Residue replacements in a minibinder against a GNAT acetyltransferase

The target is a GNAT family acetyltransferase from Erysipelothrix.

Target sequence: MDMIRYMEIPEIDQVMEIWLQSNLEVHSFVNAAFWNDNYDNVKEMMENANIYVSVEDGVIQGFAGVTEGYYLAGIFVSKDSRNKGIGKQLLDYIKARYDELTLDVYDQNIKAQSFYKREGFVVVETHNDALVEHTMVWPETL

Starting binder: MDDYERAAYESLFEIPPSFNKNEAFKEFLKSKSGKSNEEMLDIILEMGKKRYERLERIHDKRKKR

The predicted pose of the binder on its target:
């Protein structure tokens, strides 16, 4: 059935393929060579991150990465697996293993902000570098 | 890969239909259309380095409280 766990080494190629195909599809206006040229460096970054996967029948349905021991770099749920609560399952698993989490979310991403607020995250800083982003932390106080 | 370079590549980790960085990042990338792949990578890496420095500051502040 569905299982949330730490990514196993052989699975990194499956995760990287999801990363690559998602970027090629979503950002088709960017030259495909950009994503291919950066594949190895992104893979190296993921090898040094704590990657957690949701697996059903041997197929990864989503993953989330934690870096630096506290930064939630992202939650990805494949389009075929959305609306199954996998994002919350990944976050619950991660919350059980970390004393604190920090993330960034775009101001325009109302759904993600609402999700993280329901999950006990609070905004601690808003910044406008290239885009307006909110830095959110969980729990509110250490 | 050092800590700054790793943090910079995290920006590319979150680009796919990530729950955190969906439509806004897509629009950002569109605004950079016409730049070479090298130029675009430099921009994204600089964004990542700024994020790393910001996150360290916030994390340090939380630990001191």
């Amino acid at each position: 059935m569905d299982m949330i766990r730490y990514m196993e080494i052989p699975e990194i190629d499956q995760v990287m393929e999801i990363w690559l195909q998602s970027n090629l599809e979503v950002h088709s206006f960017v030259n495909a060579a950009f994503w291919n040229d950066n594949y190895d460096n992104v893979k190296e970054m993921m090898e040094n991150a704590n990657i957690y996967v949701s697996v059903e029948d041997g197929v990864i349905q989503g993953f989330a990465g934690v870096t630096e021991g506290y930064y939630l770099a992202g939650i990805f749920v494949s389009k075929d697996s959305r609306n199954k609560g996998i994002g919350k399952q990944l976050l619950d698993y991660i919350k059980a293993r970390y004393d604190e989490l920090t993330l960034d979310v775009y101001d325009q991403n109302i759904k993600a902000q609402s999700f993280y607020k329901r999950e006990g995250f609070v905004v601690v800083e808003t910044h406008n570098d290239a885009l307006v982003e909110h830095t959110m932390v969980w729990p509110e106080t250490l | 890969m050092d800590d700054y370079e790793r943090a910079a590549y995290e920006s590319l980790f979150e680009i796919p239909p990530s729950f955190n960085k969906n439509e806004a990042f897509k629009e950002f990338l569109k605004s950079k259309s016409g730049k070479s792949n090298e130029e675009m990578l430099d921009i994204i890496l600089e964004m990542g380095k700024k994020r790393y420095e910001r996150l360290e500051r916030i994390h340090d502040k939380r630990k001191k409280r």

All structures and binding effects described here are computed predictions, not measurements.

1. The first mutant combines Ile15Ala and Pro16Gly. Binder Ile15, ending helix 1, has no stable partner, while Pro16 rests on target Phe76. The pair is worth a look, because it improves predicted binding. Ala15 meets target Trp35, and the backbones of Ala15 and Gly16 hydrogen-bond to target His27 and Asn23. Smaller, less constrained residues probably let this turn settle closer. This becomes the running best.

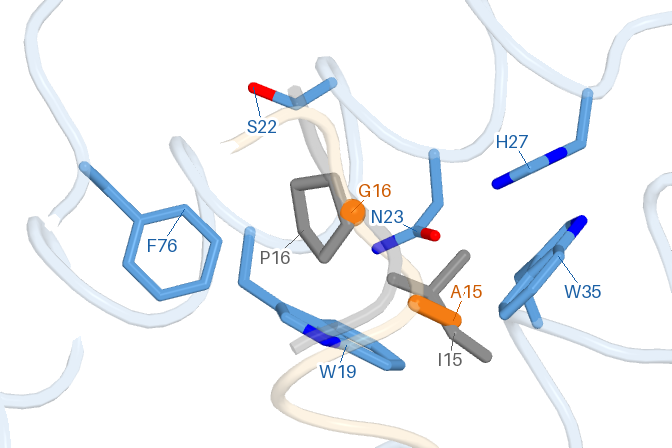
Ile15Ala and Pro16Gly, with old side chains gray, new ones orange, and target residues including Asn23, His27 and Trp35 blue. Each close-up shows one of several predicted models, with close polar atoms joined by dashes; the discussion ignores those that don't recur across predictions.

2. Next come Asn20Asp, Met40Ile and Leu55Arg. Loop residue Asn20 hydrogen-bonds to target Asn109 and Tyr116; in helix 3, Met40 touches target Val30 and Phe34, and Leu55 target Tyr70 and Tyr71. Adding these replacements should make binding tighter. Ile40 keeps Phe34, while Asp20 and Arg55 form salt bridges with target Arg82 and Glu68, respectively. Charge pairing may help, though the individual effects are not separated here. All three carry forward.

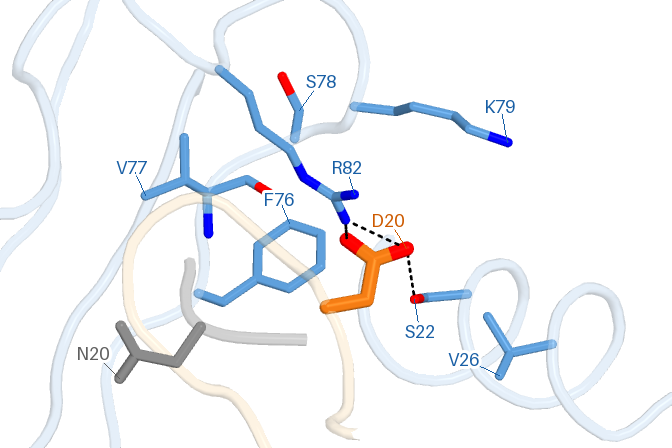
Asn20Asp near target Phe76 and Arg82, with the old binder overlaid on the new pose.

3. Lys26Ala removes a helix 2 side chain lying against target His27 and Phe29, and Arg55Leu removes the partner of target Glu68. Predicted effect on affinity: detrimental. Ala26 only grazes the target, and Leu55 keeps just target Tyr71. Lost packing, lost charge pairing or both could be responsible.

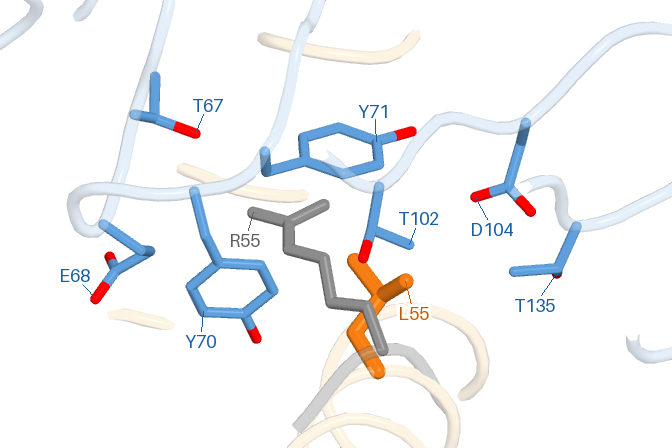
Arg55Leu beside target Glu68, Tyr70 and Tyr71.

4. Asp20Asn neutralizes the loop residue paired with target Arg82. This replacement hardly moves predicted binding. Asn20 only brushes target Asn109, Lys111 and Ala112, suggesting that the salt bridge matters little and that mutant 2 owes more to its other replacements. Asp20 stays.

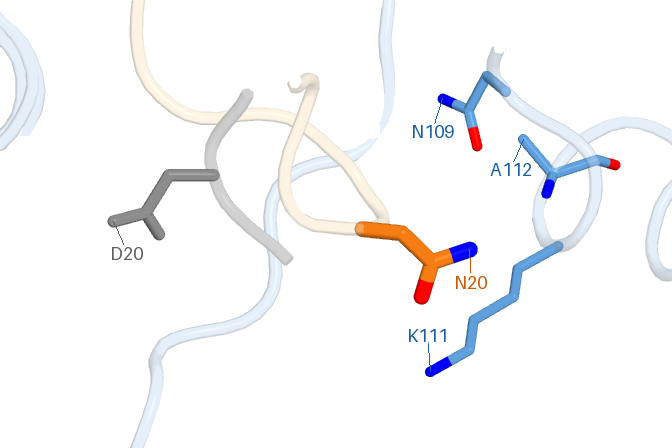
Asp20Asn near target Asn109, Lys111 and Ala112, with the old binder overlaid on the new pose.

5. Ser11Ile changes a helix 1 residue with no lasting target contact. Adding it should make binding much tighter. Ile11 merely grazes target Tyr106, although binder Tyr9 gains packing against target Asn38 and Val42, and binder Glu10 against target Thr67. Isoleucine may seat the helix better, but its own contact cannot explain so large a gain. It joins the running best.

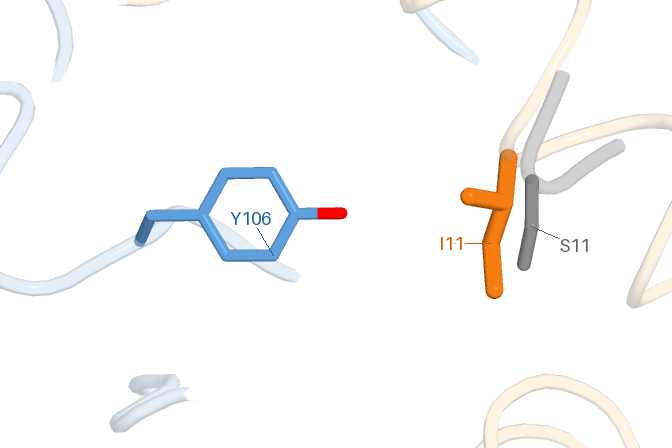
Ser11Ile beside target Tyr106.

6. Ala15Met accompanies Arg55Leu. Ala15 contacts target His27 and Trp35, and Arg55 target Glu68, Tyr70 and Tyr71. Predicted effect on affinity: strongly detrimental. Met15 preserves alanine's contacts, whereas Leu55 again retains only Tyr71. The missing salt bridge is a plausible cause, though methionine's bulk may also cost something.

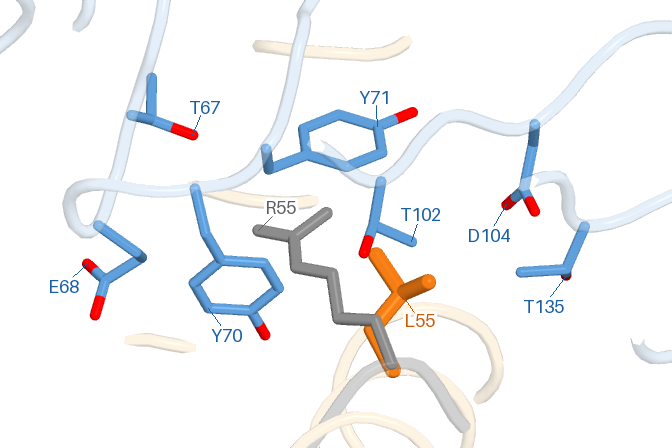
Arg55Leu among target Glu68, Tyr70 and Tyr71.

7. This mutant carries Leu12Lys, Lys26Val and Lys30Tyr. Leu12 in helix 1 sits against target Phe34 and Asn38, its backbone bonded to target Trp19. Both lysines touch target Phe29, and Lys26 also His27. The combination severely impairs predicted binding. Val26 and Tyr30 keep those partners, but Lys12 loses the hydrogen bond and lies against target Phe34 and Trp35. Burying a charge there may be costly.

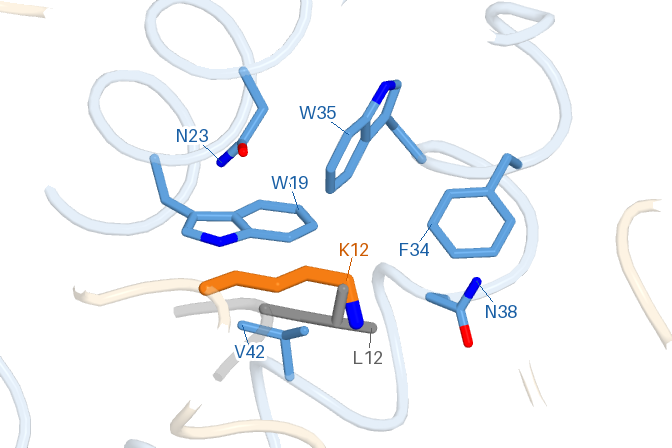
Leu12Lys near target Trp19, Phe34 and Trp35.

8. Phe25Met replaces a helix 2 ring resting on target Tyr106. Adding it should leave binding about the same. Met25 keeps Tyr106 and reaches target His27, so a flexible hydrophobic chain seems an adequate substitute. The running best keeps Phe25.

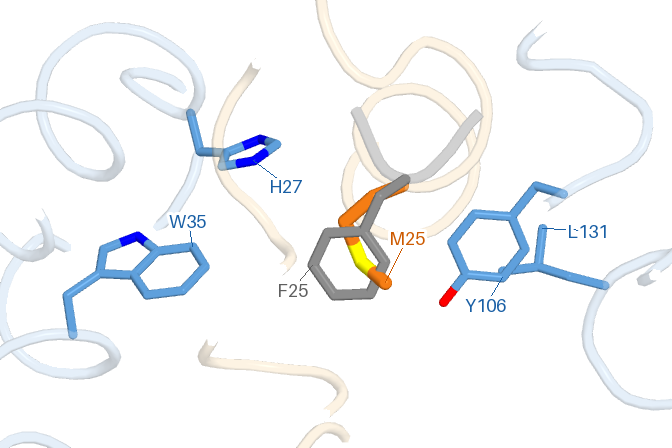
Phe25Met with target His27 and Tyr106.

9. Leu12Phe enlarges the residue lying against target Phe34 and Asn38. Expected effect on affinity: detrimental. Phe12 keeps both and adds packing against target Trp19, Trp35 and Val42, while contacts shift elsewhere along helix 1. Touching more need not mean fitting better: the ring may nudge the helix out of place.

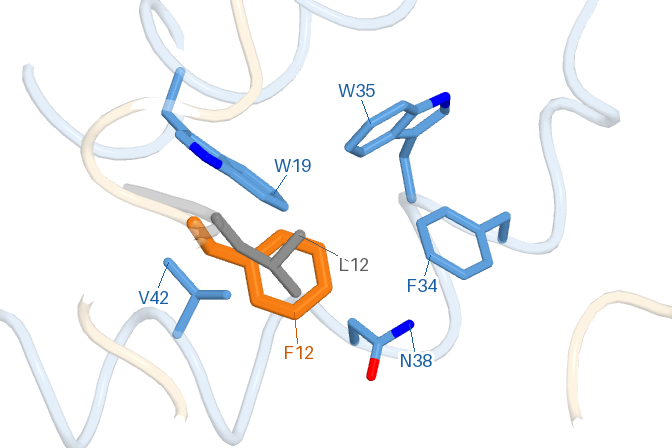
Leu12Phe among target Trp19, Phe34, Trp35 and Val42.

10. Glu23Gln and Leu29Tyr both alter helix 2. The Glu23 backbone bonds to target Asn109, and Leu29 nestles among target His27, Phe29, Val30 and Trp35. Together the replacements impair predicted binding. Gln23 has no stable partner, and Tyr29 touches only target Val30 and Phe34, perhaps because it is too large for leucine's niche.

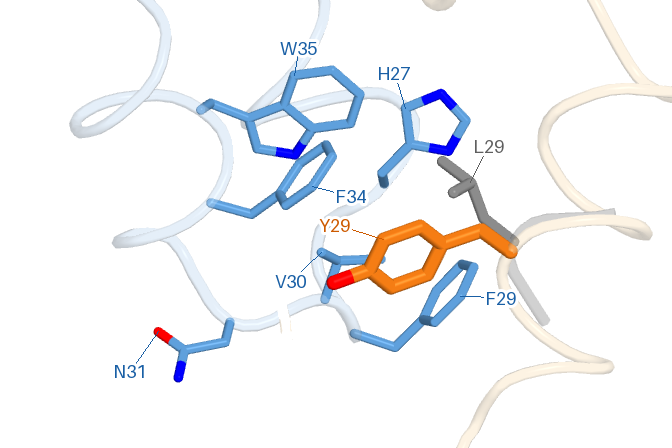
Leu29Tyr near target Val30, Phe34 and Trp35.

11. Leu29Trp changes the residue in that same niche, while Glu56Val removes a helix 3 acid that hydrogen-bonds to target Tyr70 but lies near acidic target Glu68. Adding both should make binding weaker. Trp29 trades target His27 for Phe34, and Val56 only skims Tyr70. Bulk at 29 or the lost bond may outweigh any relief from repulsion.

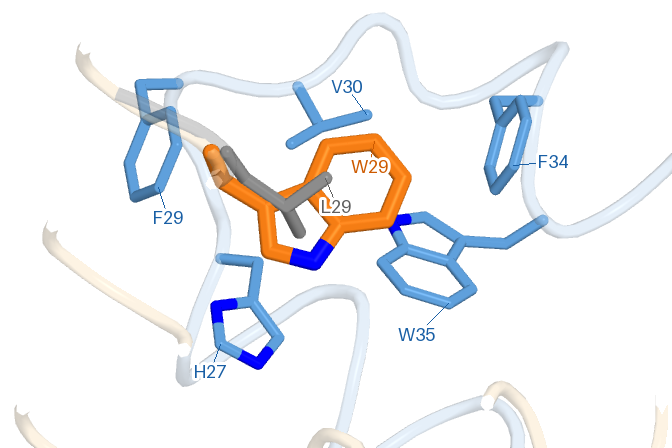
Leu29Trp with target His27, Phe29, Phe34 and Trp35.

12. Ile11Leu comes with Lys50Arg. Ile11 lightly touches target Tyr106, and Lys50 in helix 3 forms a salt bridge with target Asp129. Predicted effect on affinity: detrimental. Leu11 still grazes Tyr106, while Arg50 touches Asp129 without the bridge. Either that loss or the altered branching at 11 could matter.

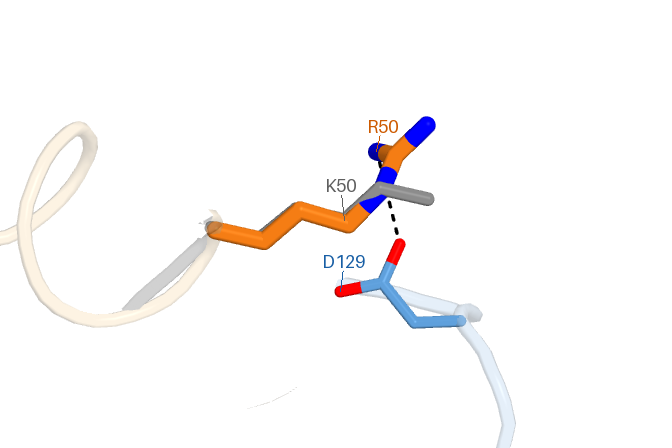
Lys50Arg beside target Asp129.

13. Glu14Gln and Ser18Gly affect helix 1 and the following loop, where Glu14 hydrogen-bonds to target Tyr106 and the Ser18 backbone to target Arg82. The pair leaves predicted binding essentially unmoved. Gln14 bonds instead to the backbone of target Ala73, apparently an even trade, and Gly18 keeps a bond that needs no side chain. Neither is retained.

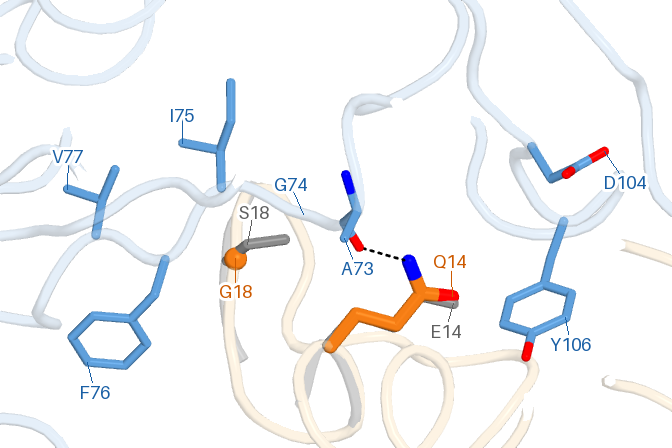
Glu14Gln and Ser18Gly with target Ala73, Phe76 and Tyr106.

14. Phe13Met, Phe19Tyr and Ile40Pro arrive together. Phe13 fills a target pocket including Met45, Met46, Ile51 and Phe63; Phe19 lies among target residues including Ile75, Ala112 and Phe115; Ile40 touches target Phe34. Adding these should weaken binding. Met13 reaches less of its pocket, Tyr19 gains a backbone bond to Ile75 but loses packing, and Pro40 scarcely reaches Phe34. Poorer filling or proline's disruption of helix 3 could be responsible.

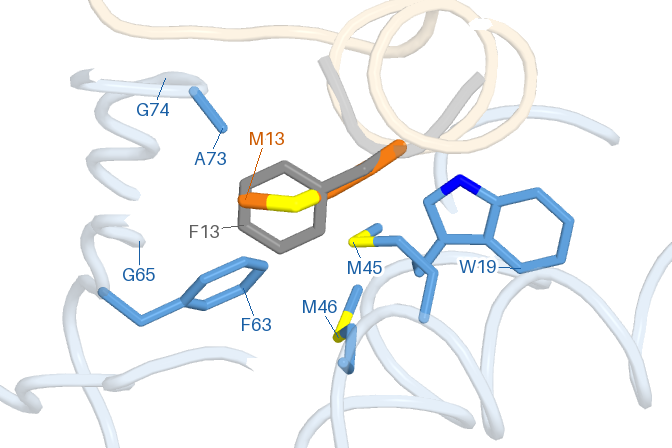
Phe13Met among target Met45, Met46 and Phe63.

15. This mutant combines Leu12Ile, Tyr52Lys and Arg62Glu. Leu12 touches target Phe34 and Asn38, and Tyr52 target Glu68. Arg62, late in helix 3, pairs with target Glu100 and holds the target's C-terminal stretch. Expected effect on affinity: detrimental. Ile12 shifts toward target Trp19, Trp35 and Val42, Lys52 gains a salt bridge to Glu68, and Glu62 loses nearly all contact. The charge reversal is a likely, though unisolated, cause.

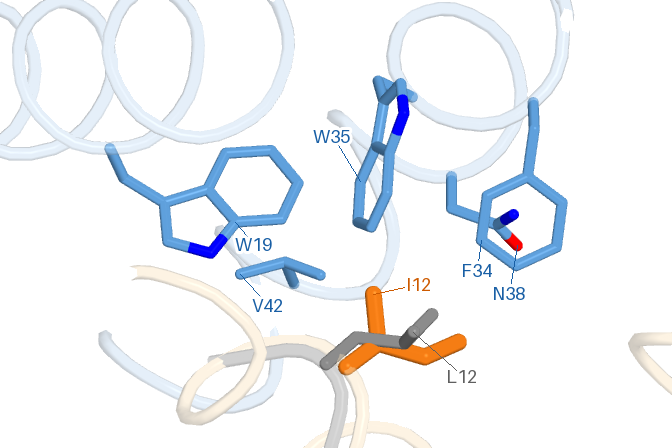
Leu12Ile near target Trp19, Trp35 and Val42.

16. Phe19Leu shrinks the loop residue touching target Ile75, Gly87, Lys111, Ala112 and Phe115. It makes little difference to predicted binding. Leu19 gives up Gly87 and Lys111 but reaches target Tyr116, suggesting that this patch does not require an aromatic ring. Phe19 stays.

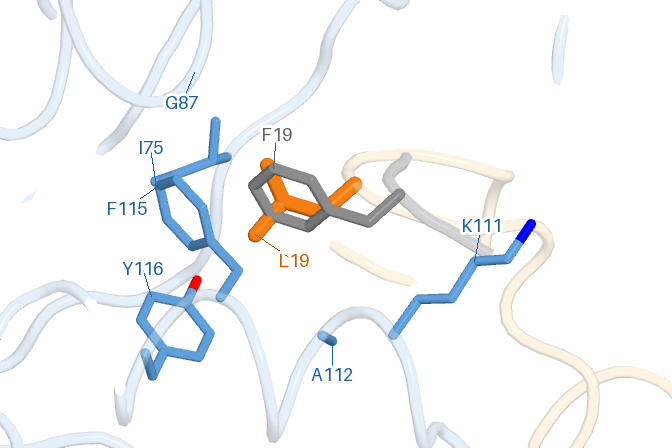
Phe19Leu among target Ile75, Ala112, Phe115 and Tyr116.

The overall best is mutant 5, predicted to bind far better than the start. It carries Ser11Ile, Ile15Ala, Pro16Gly, Asn20Asp, Met40Ile and Leu55Arg.

Final binder: MDDYERAAYEILFEAGPSFDKNEAFKEFLKSKSGKSNEEILDIILEMGKKRYERRERIHDKRKKR

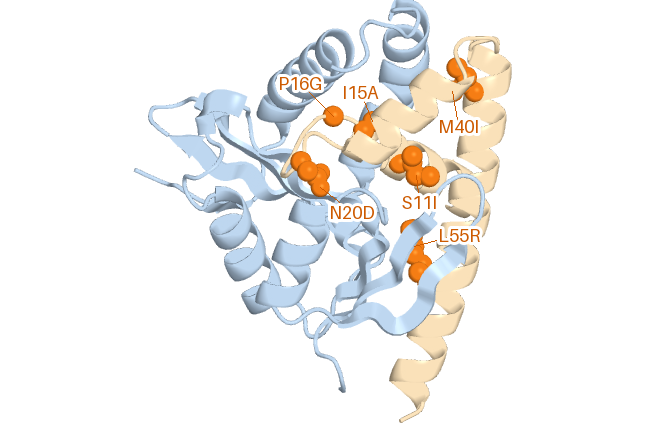
The final complex, with the target pale blue, the binder pale orange, and side chains that differ from the start as orange spheres.

The predictions favor a binder with closely fitted hydrophobic side chains. Isoleucine at 11 gives the clearest single gain, and leucine at 12 suits the surface around target Phe34. Combined replacements also point to phenylalanine at 13 for the pocket around target Met45, leucine at 29 beside target Trp35, and small residues at 15 and 16 that let the backbone hydrogen-bond. Along helix 3, they favor positive charges facing target acids: Lys50 for Asp129, Arg55 for Glu68 and Arg62 for Glu100.

Binder positions 19 and 25 accept leucine and methionine, respectively, and 14, 18 and 20 tolerate the mild changes tried. The predictions disfavor phenylalanine at 12 and, less conclusively, lysine there, large rings at 29, proline within helix 3, and loss of that helix's salt bridges.